An aspartate in a surface loop, flanked by a phenylalanine and an arginine, marks one edge of this site on a SnoaL-like protein from Nonomuraea. The rest combines hydrophobic side chains with an asparagine and neighbouring glycines. All structures and outcomes here are computed, and none is measured by experiment.

Target sequence: MTTRDLFDRQLAAIAGQDLEALLAQYHDDATVVRFDRVARGPAEIRELFTAYLSAKPQVDEIVSLQVTDDVIFYNAVMTIGGNRVTTYGTLVVRDGRVWRQTAAALPVT

Starting minibinder, 93 residues: SEKEREELIIEMLVFEKLILGGRIKEEEIELLEEMIKSAGIKDEEFLKRLIKLVENAKKNVKESVKDDEEREEKLRNLDRFQKFLEELLKEAQ

This is the structural model for those sequences.
């Protein structure tokens, strides 16, 4: 499984509202960082993505995507909780799973 | 400008705390209120955008939070924040 395949799995899990498929992609020692919150380890990451999926995120457009052997950097327009936002994120992959992730959402006017 | 930067930061944090974060705790509302007061926000269009975010957050809570006690607590906190914003909007008009 390639790093690009992992990104495609992320998109599919979000589109399918599949929390368990999403969580399965995370390293046991993963950290997810946003401006408002840091989630470390499986329990906190489950809480984070439970809340995220409850806002029914929809990917409207992948604006740009850069993939290396172990890093994904994306820019996407999304609708989350009825709000259109531009998002940026980085995923660092280790042992075929997300090890470190950052994400930001900025208003779209 | 410094004002535009402050508004962007506030809007981003409101979105992240109330839509993405899902916790919607009283202390988070207090923080947002203090930030807005300190910034001296009087921009009518900005305040309307924030009120829309709160309305969307309330809709999401009503649709997704199954536990009655948790749901009612979050809605109370969102109602508090909405009233705060509406008062500021009234003053800006």
């Amino acid at each position: 499984m390639t790093t690009r395949d992992l990104f495609d799995r992320q998109l599919a899990a979000i589109a399918g509202q599949d929390l368990e498929a999403l969580l399965a992609q995370y390293h046991d020692d993963a950290t997810v960082v946003r401006f408002d919150r840091v989630a470390r380890g499986p329990a906190e990451i489950r809480e984070l993505f439970t809340a995220y999926l409850s806002a029914k995120p929809q990917v409207d457009e992948i604006v740009s995507l850069q993939v290396t052997d172990d890093v994904i950097f994306y820019n996407a327009v999304m609708t989350i909780g009825g709000n259109r936002v531009t998002t940026y994120g980085t995923l660092v992959v280790r042992d075929g799973r997300v090890w470190r992730q950052t994400a930001a959402a900025l208003p779209v006017t | 400008s410094e004002k535009e930067r402050e508004e962007l930061i506030i809007e981003m944090l409101v979105f992240e705390k109330l839509i993405l974060g899902g916790r919607i705790k009283e202390e988070e509302i207090e923080l947002l209120e203090e930030m807005i007061k300190s910034a001296g926000i009087k921009d009518e269009e900005f305040l309307k955008r924030l009120i829309k975010l709160v309305e969307n957050a309330k809709k999401n809570v009503k649709e997704s939070v199954k536990d009655d006690e948790e749901r009612e607590e979050k809605l109370r906190n969102l109602d508090r924040f909405q009233k705060f914003l509406e008062e500021l909007l009234k003053e800006a008009q």

The binder's first helix lies across target Phe35, Asp36, Ile80 and Ala105 to Pro107, while its third helix meets target Gly81 and Asn83. Each round mutates the template, the best binder so far, and is compared with it.

## Round 1

Glutamine in place of Glu7 and proline in place of Glu44 leave the predicted interaction about the same. Neither position holds a steady target contact before or after, which may explain the tolerance. The template is unchanged.

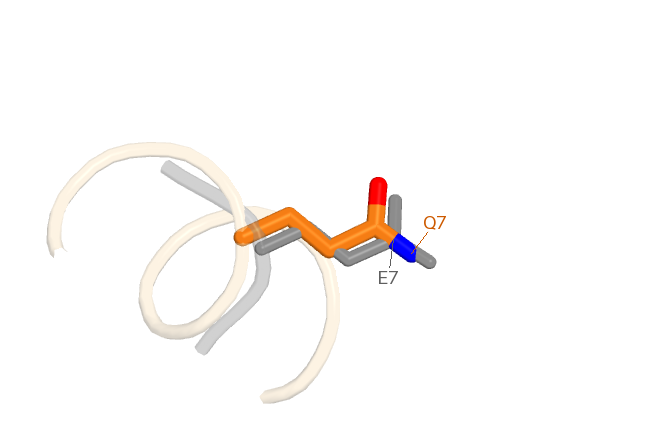
Gln7 replaces Glu7, with old side chains gray, new ones orange and target residues blue in the close-ups, though none is near enough to draw here. Each close-up shows one of several predicted models, with close polar atoms joined by dashes; the discussion ignores those that don't recur across predictions.

## Round 2

Valine in place of Met12 and methionine in place of Glu16 give a large predicted loss. In the template, Met12 rests against target Phe35 and Leu106, and Glu16 hydrogen-bonds to the backbone of target Phe35 and Asp36. The variant has no reliable docking, perhaps because valine is too short and methionine cannot replace those bonds. Both are discarded.

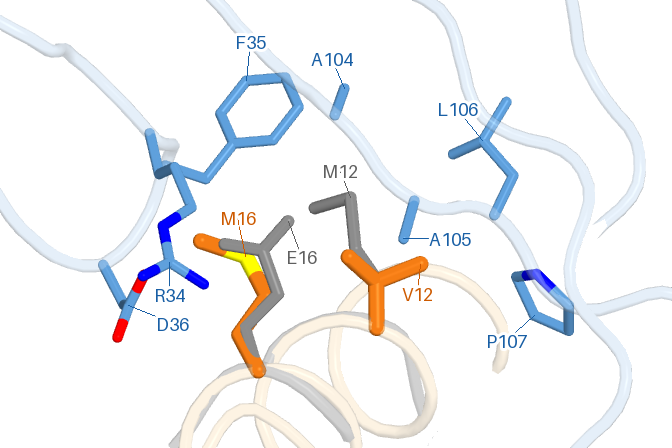
Val12 and Met16, overlaid on the template pose, near target Phe35, Asp36 and Leu106.

## Round 3

With methionine in place of Leu8, glutamate in place of Arg23 and isoleucine in place of Leu53, the design is superior by the score and becomes the template. Arg23 sits near the like charge of target Arg37, so the glutamate plausibly relieves repulsion, although it only grazes that residue. Binder Lys17 also gains contact with target Asp36. Against this, position 8 loses target Pro107, and position 53 only brushes target Asn83. No mutation can be credited alone.

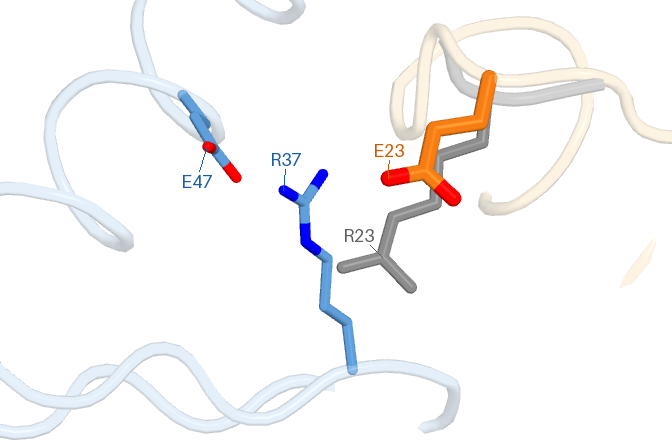
Glu23 replaces Arg23 near target Arg37 and Glu47.

## Round 4

The modelled interaction gets much weaker with leucine in place of Met8, methionine in place of Leu13 and histidine in place of Phe15. Leu8 regains target Pro107, but Met13 gives up target Asp36. Phe15 spans target Ile80, Asn83, Val85 and Ala105, whereas the smaller, more polar histidine keeps only Asn83 and Val85. Poorer cover of this greasy patch is a likely cost, and the template stays.

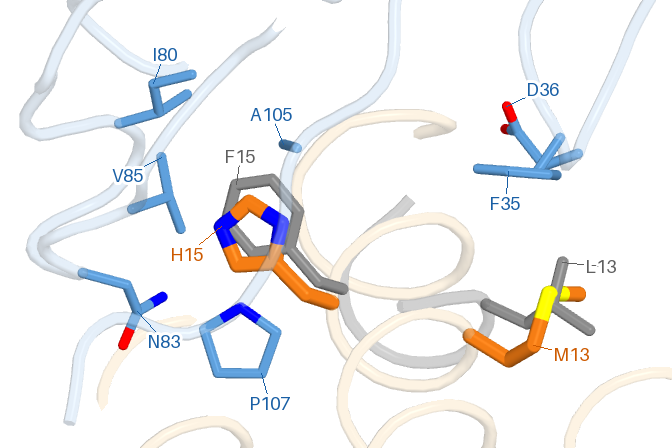
His15 and Met13 with target Phe35, Asp36, Ile80 and Val85.

## Round 5

Histidine in place of Arg49 and aspartate in place of Asn56 make a far poorer predicted binder, which is set aside. Position 49 loses only a glancing contact with target Thr109. Asp56 still hydrogen-bonds to target Asn83 but no longer nestles against it or Gly82, and binder Asn60 loses its bond to the target Gly81 backbone. A charged side chain that cannot donate hydrogen bonds may suit this loop badly.

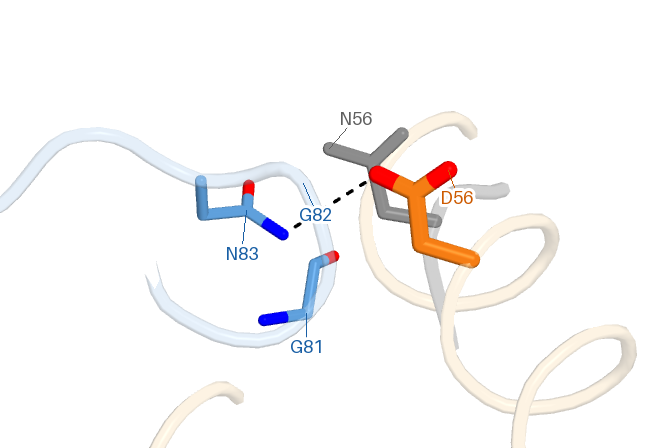
Asp56 replaces Asn56 beside target Gly81, Gly82 and Asn83.

## Round 6

Phenylalanine in place of Leu20, together with isoleucine in place of Asn56, is far inferior by the score. Leu20 fits against target Arg34, Tyr52 and Ile80, where a ring may be too bulky, and isoleucine cannot supply the hydrogen bond to target Asn83. The variant's placement is too uncertain to test either idea, and the template stands.

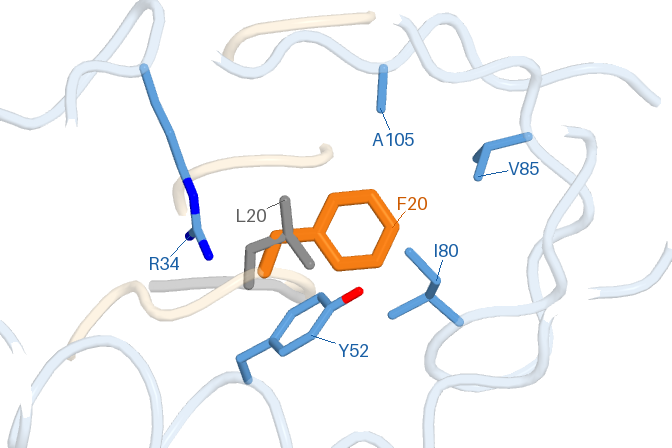
Phe20, overlaid on the template pose, near target Arg34, Tyr52 and Ile80.

## Round 7

Leucine in place of Ile9 and glutamine in place of Gly21 bring a predicted gain, and both carry forward. Leu9 reaches target Phe35, which Ile9 does not. Gly21 offers only a backbone hydrogen bond to target Arg37, while Gln21 lies against that arginine and bonds to the side chain and backbone of target Asp36. These additions seem to outweigh lost packing of binder Lys17 on Asp36 and binder Leu20 on target Arg34.

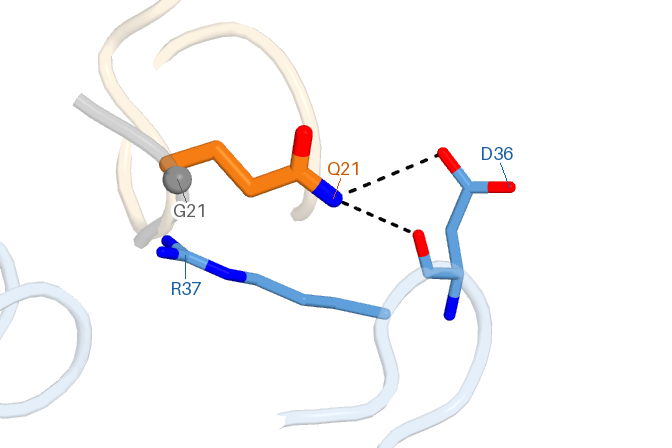
Gln21 replaces Gly21 beside target Asp36 and Arg37.

## Round 8

A large predicted loss follows isoleucine in place of Leu13, glutamate in place of Phe15 and glutamine in place of Glu16. In the template, positions 13 and 16 touch target Phe35, and Phe15 covers the patch around target Ile80 and Val85. Putting a charge on that patch is a plausible cause, but no dependable complex emerges to confirm it. None is kept.

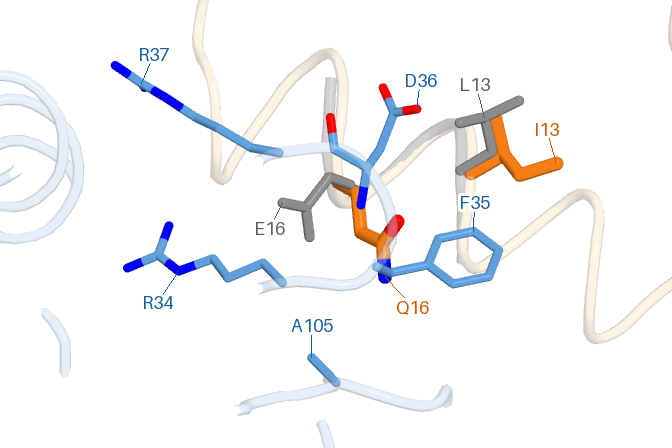
Ile13 and Gln16, overlaid on the template pose, near target Phe35 and Asp36.

## Round 9

Arginine in place of Glu23, tyrosine in place of Ile53 and phenylalanine in place of Lys74 leave the modelled interaction much weaker. Arg23 returns a positive charge to a position near target Arg37, and tyrosine may crowd target Asn83. Lys74 has no steady target contact to lose. With the binding mode unresolved, these remain guesses, and the template holds.

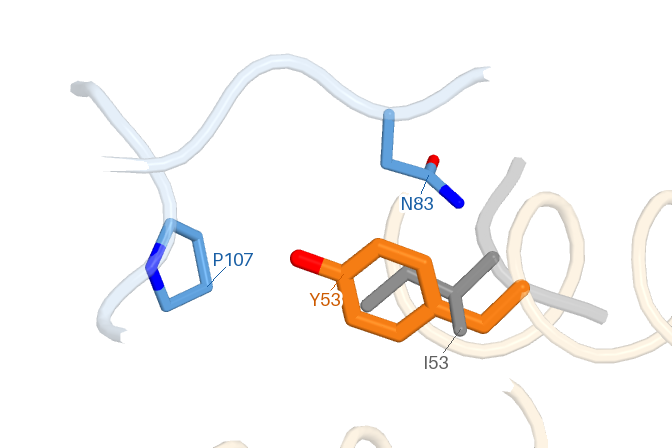
Tyr53 replaces Ile53 near target Asn83 and Pro107.

## Round 10

With phenylalanine in place of Leu9, valine in place of Ile19 and glutamate in place of Leu20, the design is far inferior by the score and is dropped. Phe9 and Val19 keep their partners, target Phe35 and Ile80. Glu20 trades packing on target Tyr52 and Ile80 for a salt bridge to target Arg34 and a backbone bond with Tyr52. Binder Glu16 gains bonds to the target Asp36 loop as Gln21 loses its own. The new polar contacts apparently do not repay what is lost.

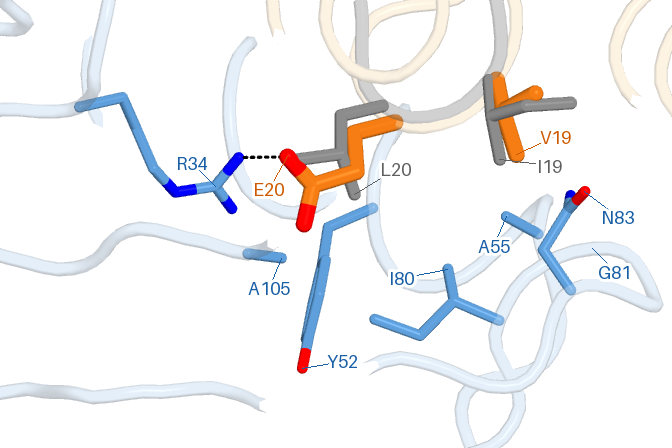
Glu20 and Val19 with target Arg34, Tyr52 and Ile80.

## Round 11

Histidine in place of Lys17 and tyrosine in place of Asn56 yield a much poorer predicted binder, so the template remains. The mutations remove a salt bridge to target Asp36 and an amide bonded to target Asn83 and the Gly82 backbone. Either removal could explain why the variant finds no convincing position.

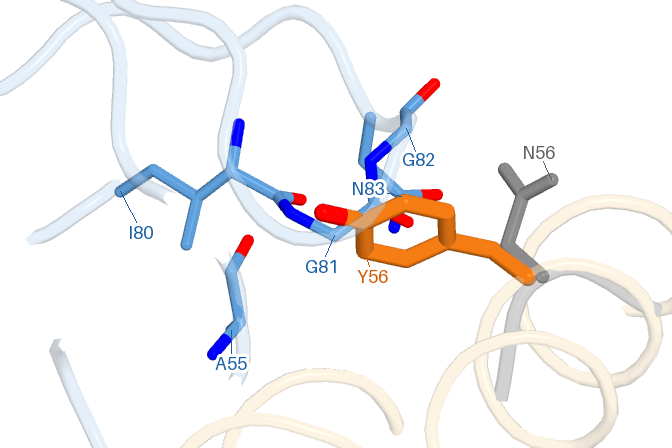
Tyr56, overlaid on the template pose, near target Gly82 and Asn83.

## Round 12

The modelled interaction gets stronger with aspartate in place of Glu16, asparagine in place of Gln21 and phenylalanine in place of Arg49. Asp16 exchanges contact with target Phe35 for a hydrogen bond to the target Asp36 backbone. Asn21 loses its bond to that backbone but keeps the Asp36 side chain and target Arg37. Where Arg49 makes no steady contact, Phe49 covers target Pro107, Val108 and Thr109, a surface well suited to a ring. Nearby, binder Met8 moves from Pro107 to target Leu106, Glu11 joins it, and Phe15 reaches Pro107. The mutations share the credit and form the new template.

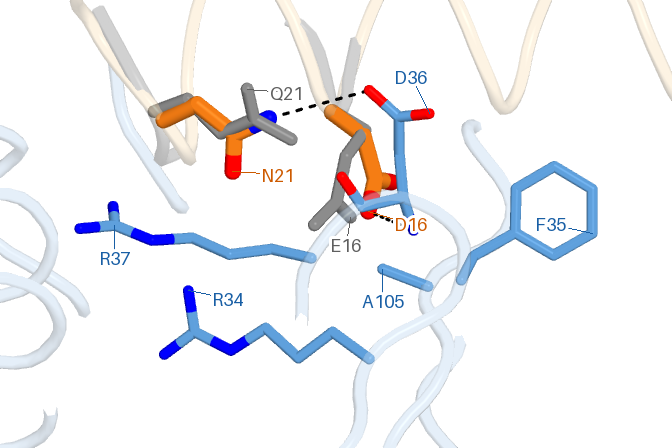
Asp16 and Asn21 beside target Phe35, Asp36 and Arg37.

## Round 13

Leucine in place of Glu11, phenylalanine in place of Met12 and methionine in place of Ile53 cause a large predicted loss and are not retained. The original residues touch target Phe35, Leu106 and Pro107. Although the replacements are all hydrophobic, the variant does not dock reliably, suggesting that shape matters here too.

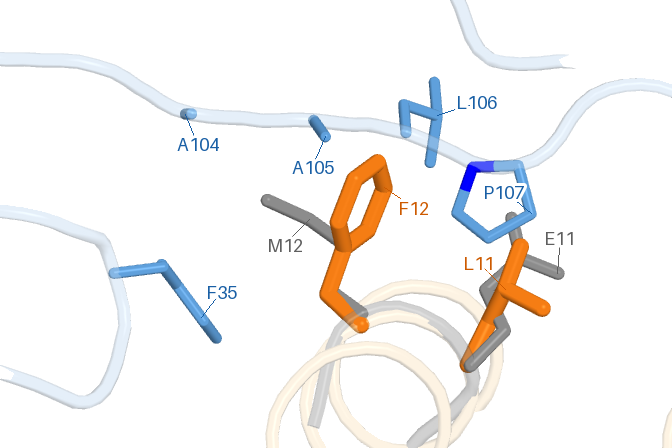
Leu11 and Phe12, overlaid on the template pose, near target Phe35, Leu106 and Pro107.

## Round 14

Valine in place of Leu13, tyrosine in place of Asn56 and threonine in place of Asn60 are together far inferior by the score. Leu13 lies on target Phe35 and Asp36, and the asparagines hydrogen-bond along target Gly81 to Asn83. Glycines leave backbone exposed, which probably suits small amides better than these replacements. No trustworthy complex is obtained, and the template is kept.

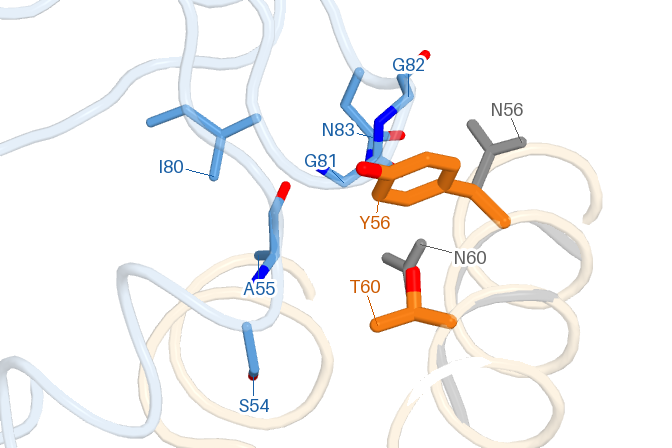
Tyr56 and Thr60, overlaid on the template pose, near target Gly81, Gly82 and Asn83.

## Round 15

Glutamate in place of Asp16, methionine in place of Leu20 and glycine in place of Asn21 make a far poorer predicted binder, which is discarded. Glu16 bonds to the target Ala105 backbone instead of that of Asp36, and sits close to the like charge of Asp36. Gly21 forfeits the hydrogen bond to that aspartate. Met20 adds target Arg34, but binder residues 8, 9 and 11 lose their contacts, suggesting a shift of the helix.

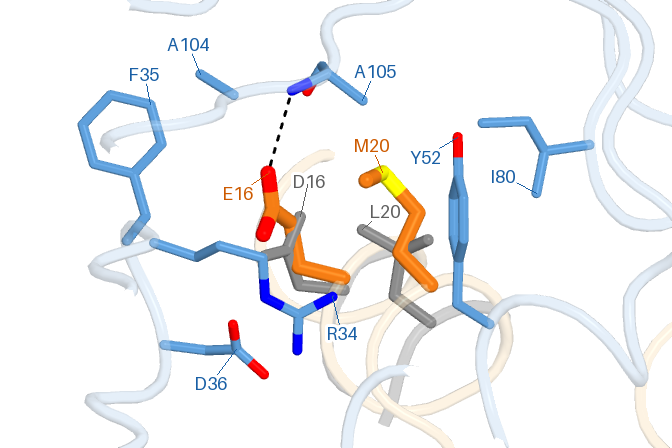
Glu16 and Met20 with target Arg34, Asp36, Tyr52 and Ala105.

## Round 16

With tryptophan in place of Met8 and valine in place of Ile19, the modelled interaction gets much weaker. Trp8 only skims target Leu106, against which Met8 packs, while Val19 still meets target Ile80. These modest changes do not fully explain so large a drop. The template is unchanged.

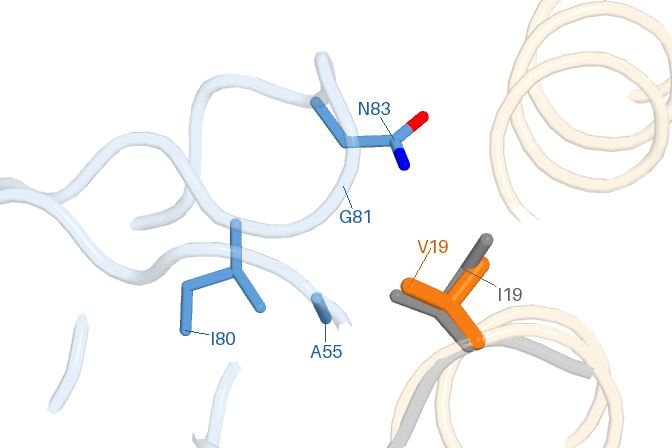
Val19 replaces Ile19 near target Ala55, Ile80 and Asn83.

## Round 17

Tyrosine in place of Phe15, glycine in place of Asp16 and glycine in place of Ser64 give a large predicted loss and are not adopted. Tyrosine adds a hydroxyl at a mostly nonpolar patch, Gly16 lacks a side chain to bond to target Asp36, and Ser64 has only a marginal contact with target Ser54. The glycines may also loosen their helices, but the variant's placement is too uncertain to assign a cause.

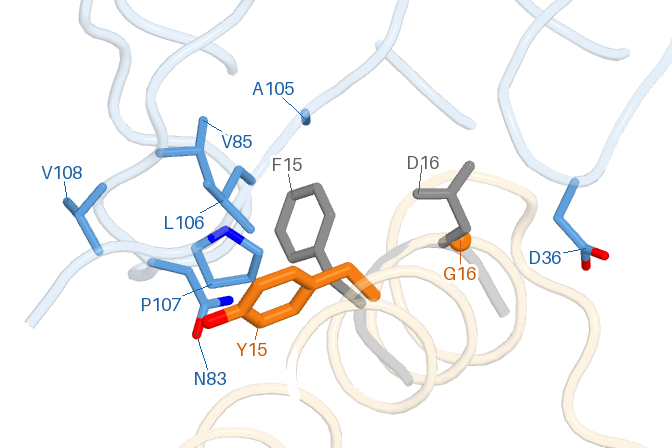
Tyr15 and Gly16, overlaid on the template pose, near target Asp36, Val85 and Pro107.

## Final design and target preferences

The best design is the round 12 template, which also carries the mutations of rounds 3 and 7. It is a far better predicted binder than the start, with a confidently modelled interface.

Final sequence: SEKEREEMLIEMLVFDKLILNGEIKEEEIELLEEMIKSAGIKDEEFLKFLIKIVENAKKNVKESVKDDEEREEKLRNLDRFQKFLEELLKEAQ

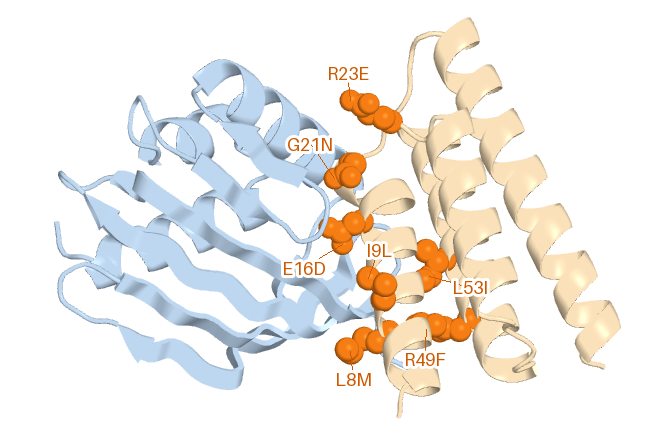
The final complex, with the target pale blue, the binder pale orange and side chains that differ from the start as orange spheres.

The predictions favor a closely fitted hydrophobic core. Binder Phe15 covers target Ile80, Val85, Ala105 and Pro107, while Ile19 and Leu20 meet target Ile80 and Leu20 also reaches Tyr52. Leucines and methionines at binder positions 8, 9, 12 and 13 line target Phe35 and Leu106, and binder Phe49 and Ile53 cover the region of target Pro107.

At the edges, they favor mostly short polar side chains. Binder Asp16 bonds to the backbone of target Asp36, while Asn21 and Lys17 engage its carboxylate. Binder Asn56 and Asn60 follow the target from Gly81 to Asn83.

Changes to avoid appear to include polar groups at binder position 15, charge or an aromatic ring at 20, replacement of Asn56, and arginine at 23 near target Arg37. Because every round combines mutations, each of these preferences is an inference.